Substitutions in an antibody Fv against a Pseudomonas acyl carrier protein

The binder covers a helical stretch near the N terminus of a Pseudomonas acyl carrier protein, together with a neighbouring loop. This surface mixes aromatic and aliphatic side chains with several glutamates. All structures and binding effects here come from computation, and none was measured in an experiment.

Target sequence: MLLVGFSVRFETEGKVIELLSDYFSMDYGVIVLGSSLVEDLYVDSIELLEIVMMLNDAFGIVLPEREVANLRVVDDICCLVWAEQSLIDN

Starting Fv: VH: QVQLQESGPGLVKPSQTLSLSCTVSGGSEPIGSTVDSWIRQYPGKGLEWIGYILTDGSTNYNPSLKSRITISQHTSENQFSLKLNSVTVADTAVYYCARWGPYGPGGGFSAIWGQGTMVTVSS VL: QSVLTQPPSASGSPGQSVTISCTGTSSDVGLLDYVSWYQHHPGKAPKLIISEVSKRPSGVPDRFSGSKSGNTASLTVSGLQAEDEAEYYCSSVDSSDNIVFGGGTKLTVL

Predicted starting complex, target first:
Amino acid sequence: MLLVGFSVRFETEGKVIELLSDYFSMDYGVIVLGSSLVEDLYVDSIELLEIVMMLNDAFGIVLPEREVANLRVVDDICCLVWAEQSLIDN
Amino acid sequence: QVQLQESGPGLVKPSQTLSLSCTVSGGSEPIGSTVDSWIRQYPGKGLEWIGYILTDGSTNYNPSLKSRITISQHTSENQFSLKLNSVTVADTAVYYCARWGPYGPGGGFSAIWGQGTMVTVSS
Amino acid sequence: QSVLTQPPSASGSPGQSVTISCTGTSSDVGLLDYVSWYQHHPGKAPKLIISEVSKRPSGVPDRFSGSKSGNTASLTVSGLQAEDEAEYYCSSVDSSDNIVFGGGTKLTVL
Repeated sequence: MLLVGFSVRFETEGKVIELLSDYFSMDYGVIVLGSSLVEDLYVDSIELLEIVMMLNDAFGIVLPEREVANLRVVDDICCLVWAEQSLIDN
Repeated sequence: QVQLQESGPGLVKPSQTLSLSCTVSGGSEPIGSTVDSWIRQYPGKGLEWIGYILTDGSTNYNPSLKSRITISQHTSENQFSLKLNSVTVADTAVYYCARWGPYGPGGGFSAIWGQGTMVTVSS
Repeated sequence: QSVLTQPPSASGSPGQSVTISCTGTSSDVGLLDYVSWYQHHPGKAPKLIISEVSKRPSGVPDRFSGSKSGNTASLTVSGLQAEDEAEYYCSSVDSSDNIVFGGGTKLTVL
């Protein structure tokens, strides 16, 4: 695993939150790292697929299906996107 | 709006431990990760980074000071602290705390600093 | 010795433009990718004026701009005003996640 500065990690985090805010038509600050995909954002399986496709396109990555199944809170999304970005920089 | 304020003694004797606290007010739960830093400025000189603590509690310290630094968080009190051991006159400076992040709308990185507190090391 | 090198001083007349440079070492690839600029009036809190090379935080006048070319980042202050007289620091994060500062530039408005 390549160590990349926390600045890039936190920038990814901010962009994920912004993309999700746009997807749900929510004002900035409503979605936080601890927001639950099911209990706070009411994500169903179709919306999850749409979100994954949006993230793949925005970051130029492919989120692994097995890891997507484990996503529960927004922070999980941020960590997965960051991990996949690091693999592409190989 | 988030504000930071340093507190601690203005005068410390050589060989003692300098203890400073930074209180973060005007906000509740951050929407994202933050970097809580200590920085100092010698009289008539530039800025020197001392160290930081991340939201997850992990720390990183300036290698030239690392053996003397402890940075801790007191999350329930919205505070983080600096201890600098075995001070000498060379540690006389204005000490700042700062919060870096979270990212804001449009992806911009933020940084908010305290006003600074002067610490003099003198017998 | 700082890994980010700034000129110690700069000056300009009201209404003119001044550019302050911040040069990284060739041995730390990518050091300038996340450069930030701080304005510091002595006795006050330093203020972030540019982040991530060229991004201007809300509330910062658009006469402040940032850019990067090769191993040098630049802060440009156009339309100089008296209140722009301050110390300016570039800052970044190195490959070991250490925060680094340039030596600072004292900007004088003539």

HC and LC mark the binder's heavy and light chains, each numbered sequentially rather than by an antibody scheme. Each step is compared with the parent sequence, the best design up to that point.

Step 1 is HC I31Y + HC P105F. In CDR-H1, Ile31 lies against target Tyr28, Gly29 and Val32 and shares a backbone hydrogen bond with target Leu33, while Pro105 in CDR-H3 rests on Tyr28. Predicted affinity is much lower. No reliable pose emerges; the rings may crowd the target loop, but neither can be blamed individually.

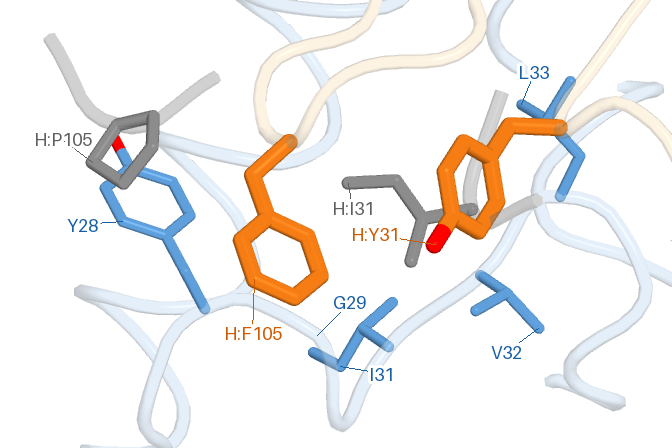
HC I31Y + HC P105F near target Tyr28, Val32 and Leu33, with old side chains gray, new ones orange and target residues blue. Each close-up shows one of several predicted models, with close polar atoms joined by dashes; some don't hold up in repeat predictions, and the text doesn't count them.

Step 2 makes HC V35L, lengthening a CDR-H1 side chain that touches target Phe6 and Phe10. The variant comes out behind in the prediction. Its pose is uncertain, so contacts cannot explain the loss.

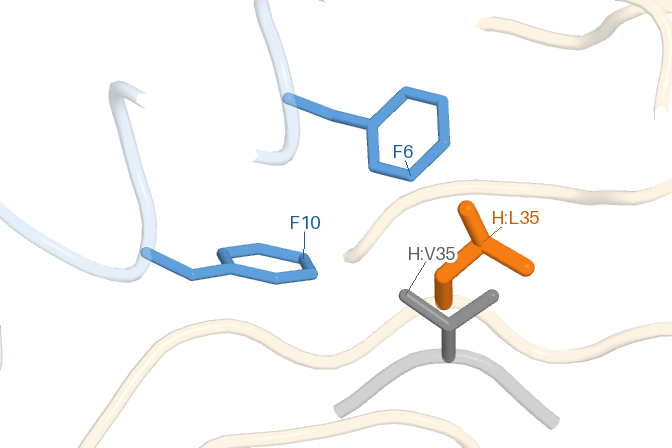
HC V35L beside target Phe6 and Phe10.

Step 3 combines HC I31F + LC E52Y. Ile31 sits on the target loop, and Glu52 in CDR-L2 lies near the like charge of target Glu11. Predicted affinity is lower, and the complex cannot be modelled with confidence. A ring at HC 31 is shared with step 1, which suggests a poor fit without proving it.

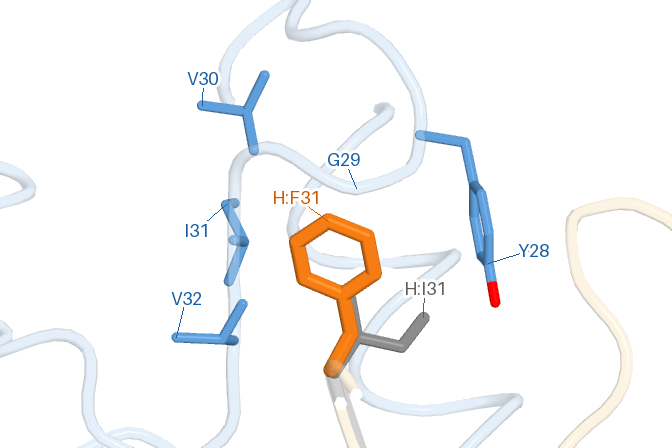
HC I31F, laid onto the earlier design's pose, near target Tyr28, Gly29 and Val32.

Step 4 tries HC G101D + HC P102S, at CDR-H3 positions with no steady target contact. It comes out far ahead in the prediction and becomes the parent sequence. Ser102 meets target Phe10 and Glu13 and hydrogen-bonds to the latter, while Asp101 only grazes Phe10. HC Tyr103 gains contact with target Gly14, Ile17 and Glu18 but loses its backbone hydrogen bond to Tyr28. The new hydroxyl and a reshaped loop plausibly help, though the credit belongs to the pair.

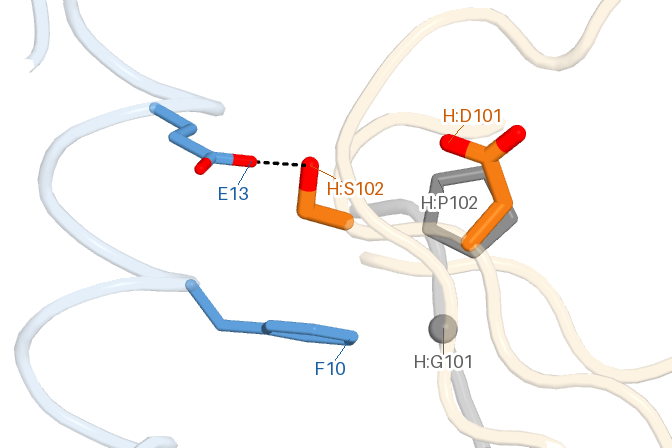
HC G101D + HC P102S with target Phe10 and Glu13.

Step 5 is HC Y52W + HC Y103E. Tyr52 in CDR-H2 contacts target Phe6, and Tyr103 spans target Gly14, Ile17, Glu18 and Tyr28. The prediction puts this variant far behind, with no trustworthy pose. A carboxylate near Glu18 could be repelled, and tryptophan could be too large beside Phe6.

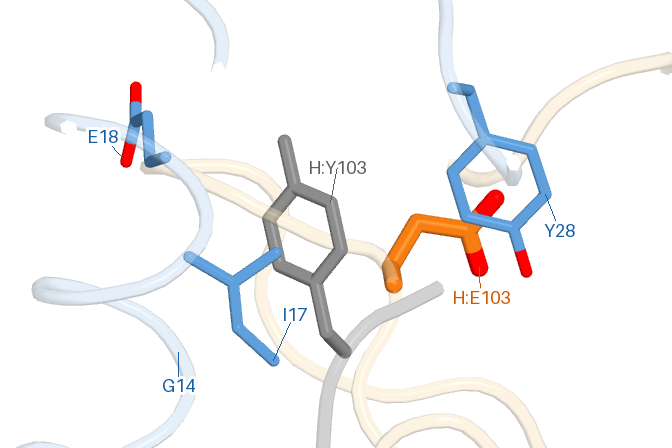
HC Y103E, laid onto the earlier design's pose, near target Gly14, Ile17, Glu18 and Tyr28.

In step 6, HC S102M + HC Y103D replaces the serine bonded to target Glu13 and the tyrosine lying along the helix. Predicted affinity is lower. Met102 touches Glu13 and Gly14 without a hydrogen bond, Asp103 just brushes target Tyr28, and LC Tyr34 loses its hold on target Glu11. Giving up polar contacts while bringing acid to an acidic surface probably accounts for this.

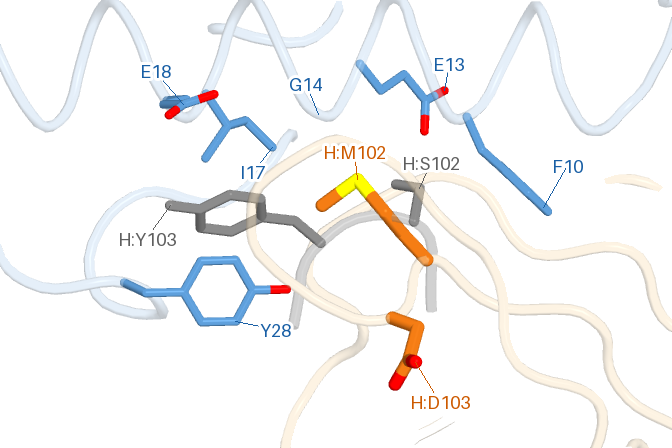
HC S102M + HC Y103D among target Phe10, Glu13, Gly14, Glu18 and Tyr28.

Step 7 brings HC S33L + HC G107S. Ser33 in CDR-H1 hydrogen-bonds to target Glu13 through both backbone and side chain, and Gly107 in CDR-H3 lightly touches target Glu18. The pair comes out far behind in the prediction and yields no dependable pose. Leucine cannot replace the hydroxyl's bond, though losing glycine's flexibility may also matter.

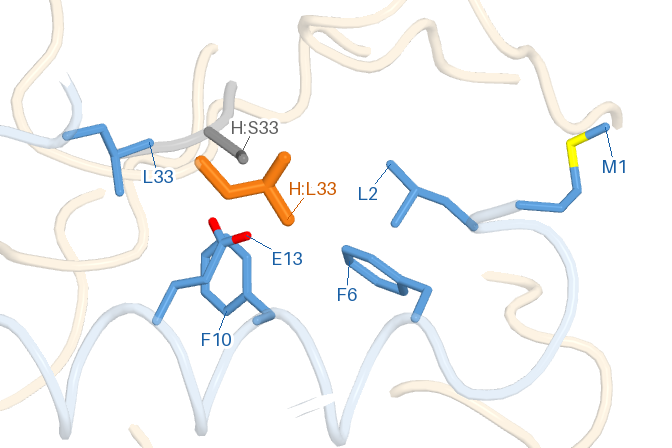
HC S33L near target Phe10, Glu13 and Leu33.

Step 8 is HC Y103G + LC Y34H. HC Tyr103 still covers target Gly14, Ile17, Glu18 and Tyr28, while Tyr34 in CDR-L1 touches target Ser7 and hydrogen-bonds to Glu11. Predicted affinity is higher, and both substitutions are carried forward. Gly103 restores the backbone hydrogen bond to Tyr28. His34 contacts target Ser7, Val8 and Glu11 without a hydrogen bond, and LC Asp97 loses its bond to the target Phe6 backbone. Glycine may let CDR-H3 settle more comfortably, but the two effects are not separated.

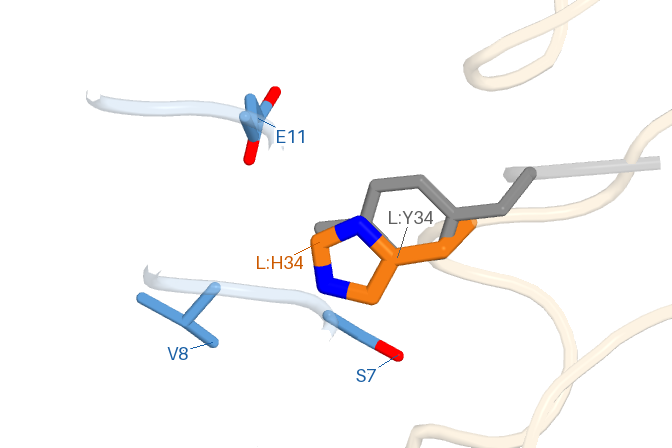
LC Y34H with target Ser7, Val8 and Glu11.

Step 9 repeats HC V35L on the new parent sequence, where valine still touches target Phe6 and Phe10. Predicted affinity is essentially unchanged, and valine stays. Leucine contacts Phe6 but not Phe10. Read with step 2, the longer side chain seems to offer nothing, and its cost appears to depend on the surrounding sequence.

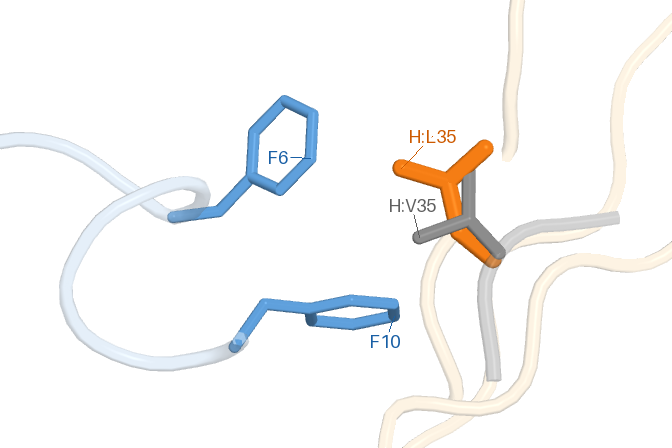
HC V35L between target Phe6 and Phe10.

Step 10 makes LC E52Y alone, replacing a glutamate that now lies directly against target Glu11. It comes out ahead in the prediction and joins the parent sequence. Tyr52 keeps that contact without the charge, so relief of repulsion is the likely benefit. LC Asp97 regains its bond to the target Phe6 backbone, while LC His34 loosens from Glu11. This points toward HC I31F as the problem in step 3, although the parent sequence differed there.

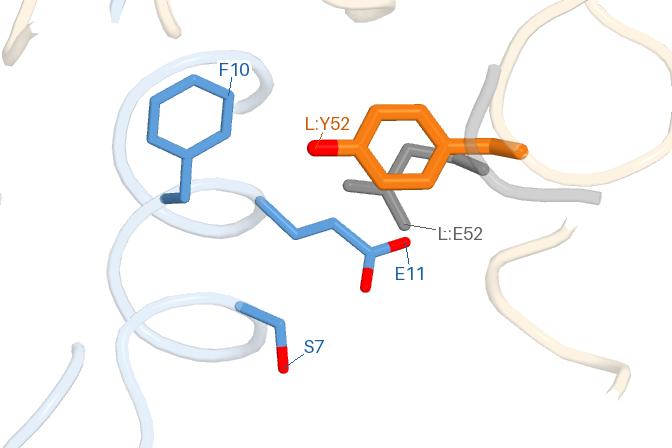
LC E52Y near target Ser7, Phe10 and Glu11.

Step 11 pairs HC G106Y + LC H34N. Gly106 skims target Glu18, and His34 skims target Ser7 and Glu11. The prediction is about level, and neither substitution is kept. Tyr106 hardly reaches Glu18 and Asn34 retains only a faint contact with Ser7, suggesting that both positions are peripheral.

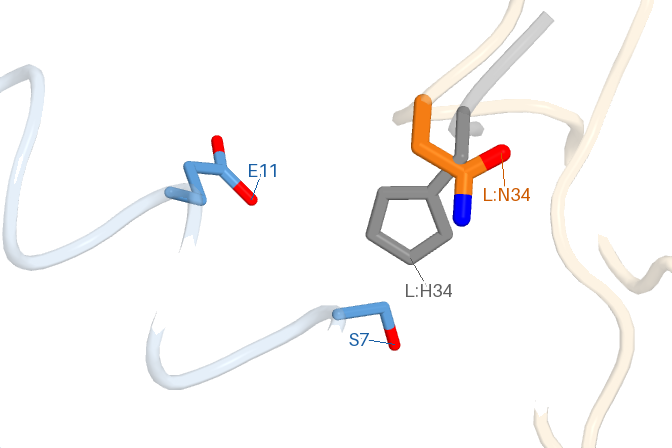
LC H34N beside target Ser7 and Glu11.

Step 12, HC S102P + LC Y52E, reverts the serine that contacts target Phe10 and Glu13 and the tyrosine resting on target Glu11. Predicted affinity is much lower. The pose shifts: Pro102 touches only Phe10, Glu52 has no steady partner, and LC Val93 and Asp97 lose contacts around target Gly5 to Ser7. The lost hydrogen bond to Glu13 and the restored negative charge probably both contribute.

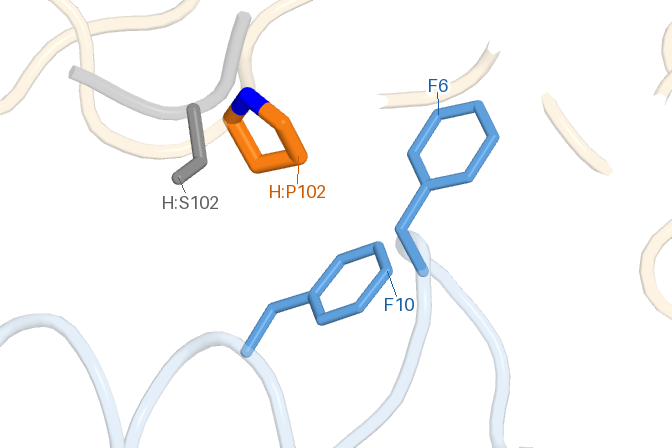
HC S102P with target Phe6 and Phe10, the old binder laid onto the new pose.

Step 13 is HC I31P + HC G32F. Ile31 now contacts target Ile17, Tyr28, Gly29 and Val32, while Gly32 sits loosely by target Glu13, Ile17 and Leu33. The variant falls far behind in the prediction. Pro31 keeps the backbone bond to Leu33 but otherwise holds only Val32, and Phe32 takes over Ile17 and Tyr28. The ring apparently cannot make up for isoleucine's fit, or the pair strains CDR-H1.

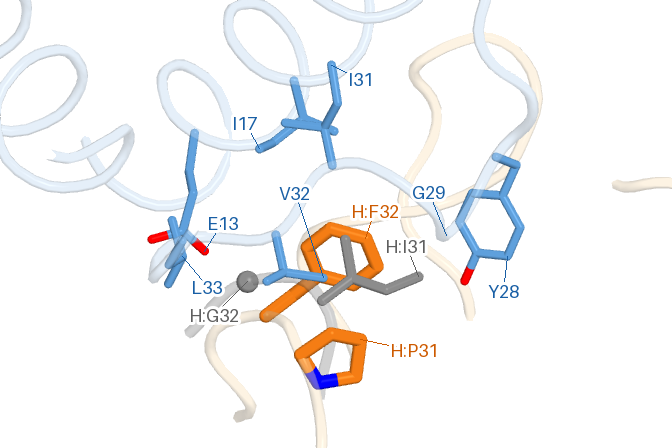
HC I31P + HC G32F against target Ile17, Tyr28, Val32 and Leu33.

Step 14 makes HC G103D, at the glycine whose backbone bonds to target Tyr28. Predicted affinity is lower. Asp103 touches target Ile17 and Tyr28, but the backbone bond is gone and its charge sits near target Glu18. HC Ser102 also loses packing against Glu13. Repulsion is a reasonable explanation, consistent with the acids in steps 5 and 6.

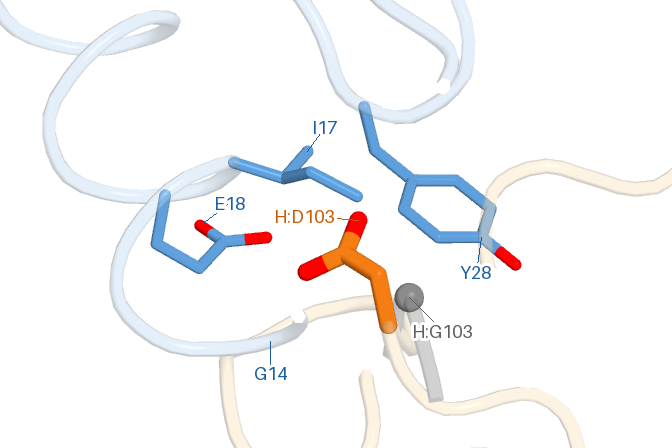
HC G103D near target Ile17, Glu18 and Tyr28.

Step 15 is HC S33K, replacing the serine hydrogen-bonded to target Glu13. It comes out far behind in the prediction. Lys33 forms salt bridges with target Glu13 and Asp75 and touches Leu33, so the new contacts alone do not explain the loss. Together with step 7, this suggests that the site needs serine's small size and short hydrogen bonds more than an opposite charge.

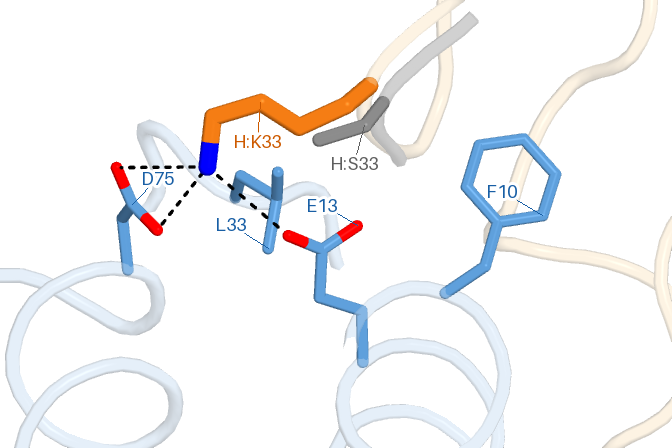
HC S33K with target Phe10, Glu13, Leu33 and Asp75.

The best design is that of step 10, carrying HC G101D + HC P102S + HC Y103G + LC Y34H + LC E52Y. Its predicted affinity is much higher than the starting design's, and its interface is modelled with confidence.

Final Fv: VH: QVQLQESGPGLVKPSQTLSLSCTVSGGSEPIGSTVDSWIRQYPGKGLEWIGYILTDGSTNYNPSLKSRITISQHTSENQFSLKLNSVTVADTAVYYCARWDSGGPGGGFSAIWGQGTMVTVSS VL: QSVLTQPPSASGSPGQSVTISCTGTSSDVGLLDHVSWYQHHPGKAPKLIISYVSKRPSGVPDRFSGSKSGNTASLTVSGLQAEDEAEYYCSSVDSSDNIVFGGGTKLTVL

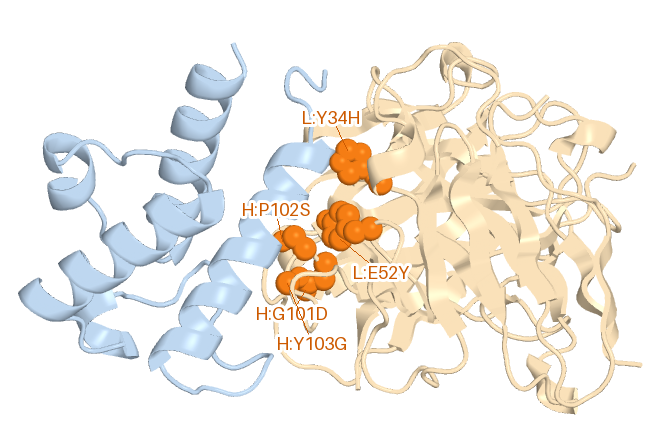
The final complex, with the target pale blue, the binder pale orange and the side chains that differ from the start as orange spheres.

The predictions favor hydrophobic cover for the target's exposed phenylalanines: HC Val35, HC Tyr52 and LC Val93 on Phe6, and HC Val35, Trp100 and Phe109 on Phe10, with LC Asp97 bonding to the Phe6 backbone. On the target loop they favor a branched aliphatic residue at HC 31, with HC Pro105 against Tyr28. Target Glu13 is best met by small hydroxyl side chains at HC 33 and 102, and target Glu11 by neutral tyrosine at LC 52. Glycines at HC 103 and 107 offer backbone hydrogen bonds to target Tyr28 and Glu18. The predictions argue against acids at HC 103 or LC 52, against longer side chains at HC 33 even when they form salt bridges, and, on the weaker evidence of paired substitutions, against rings at HC 31.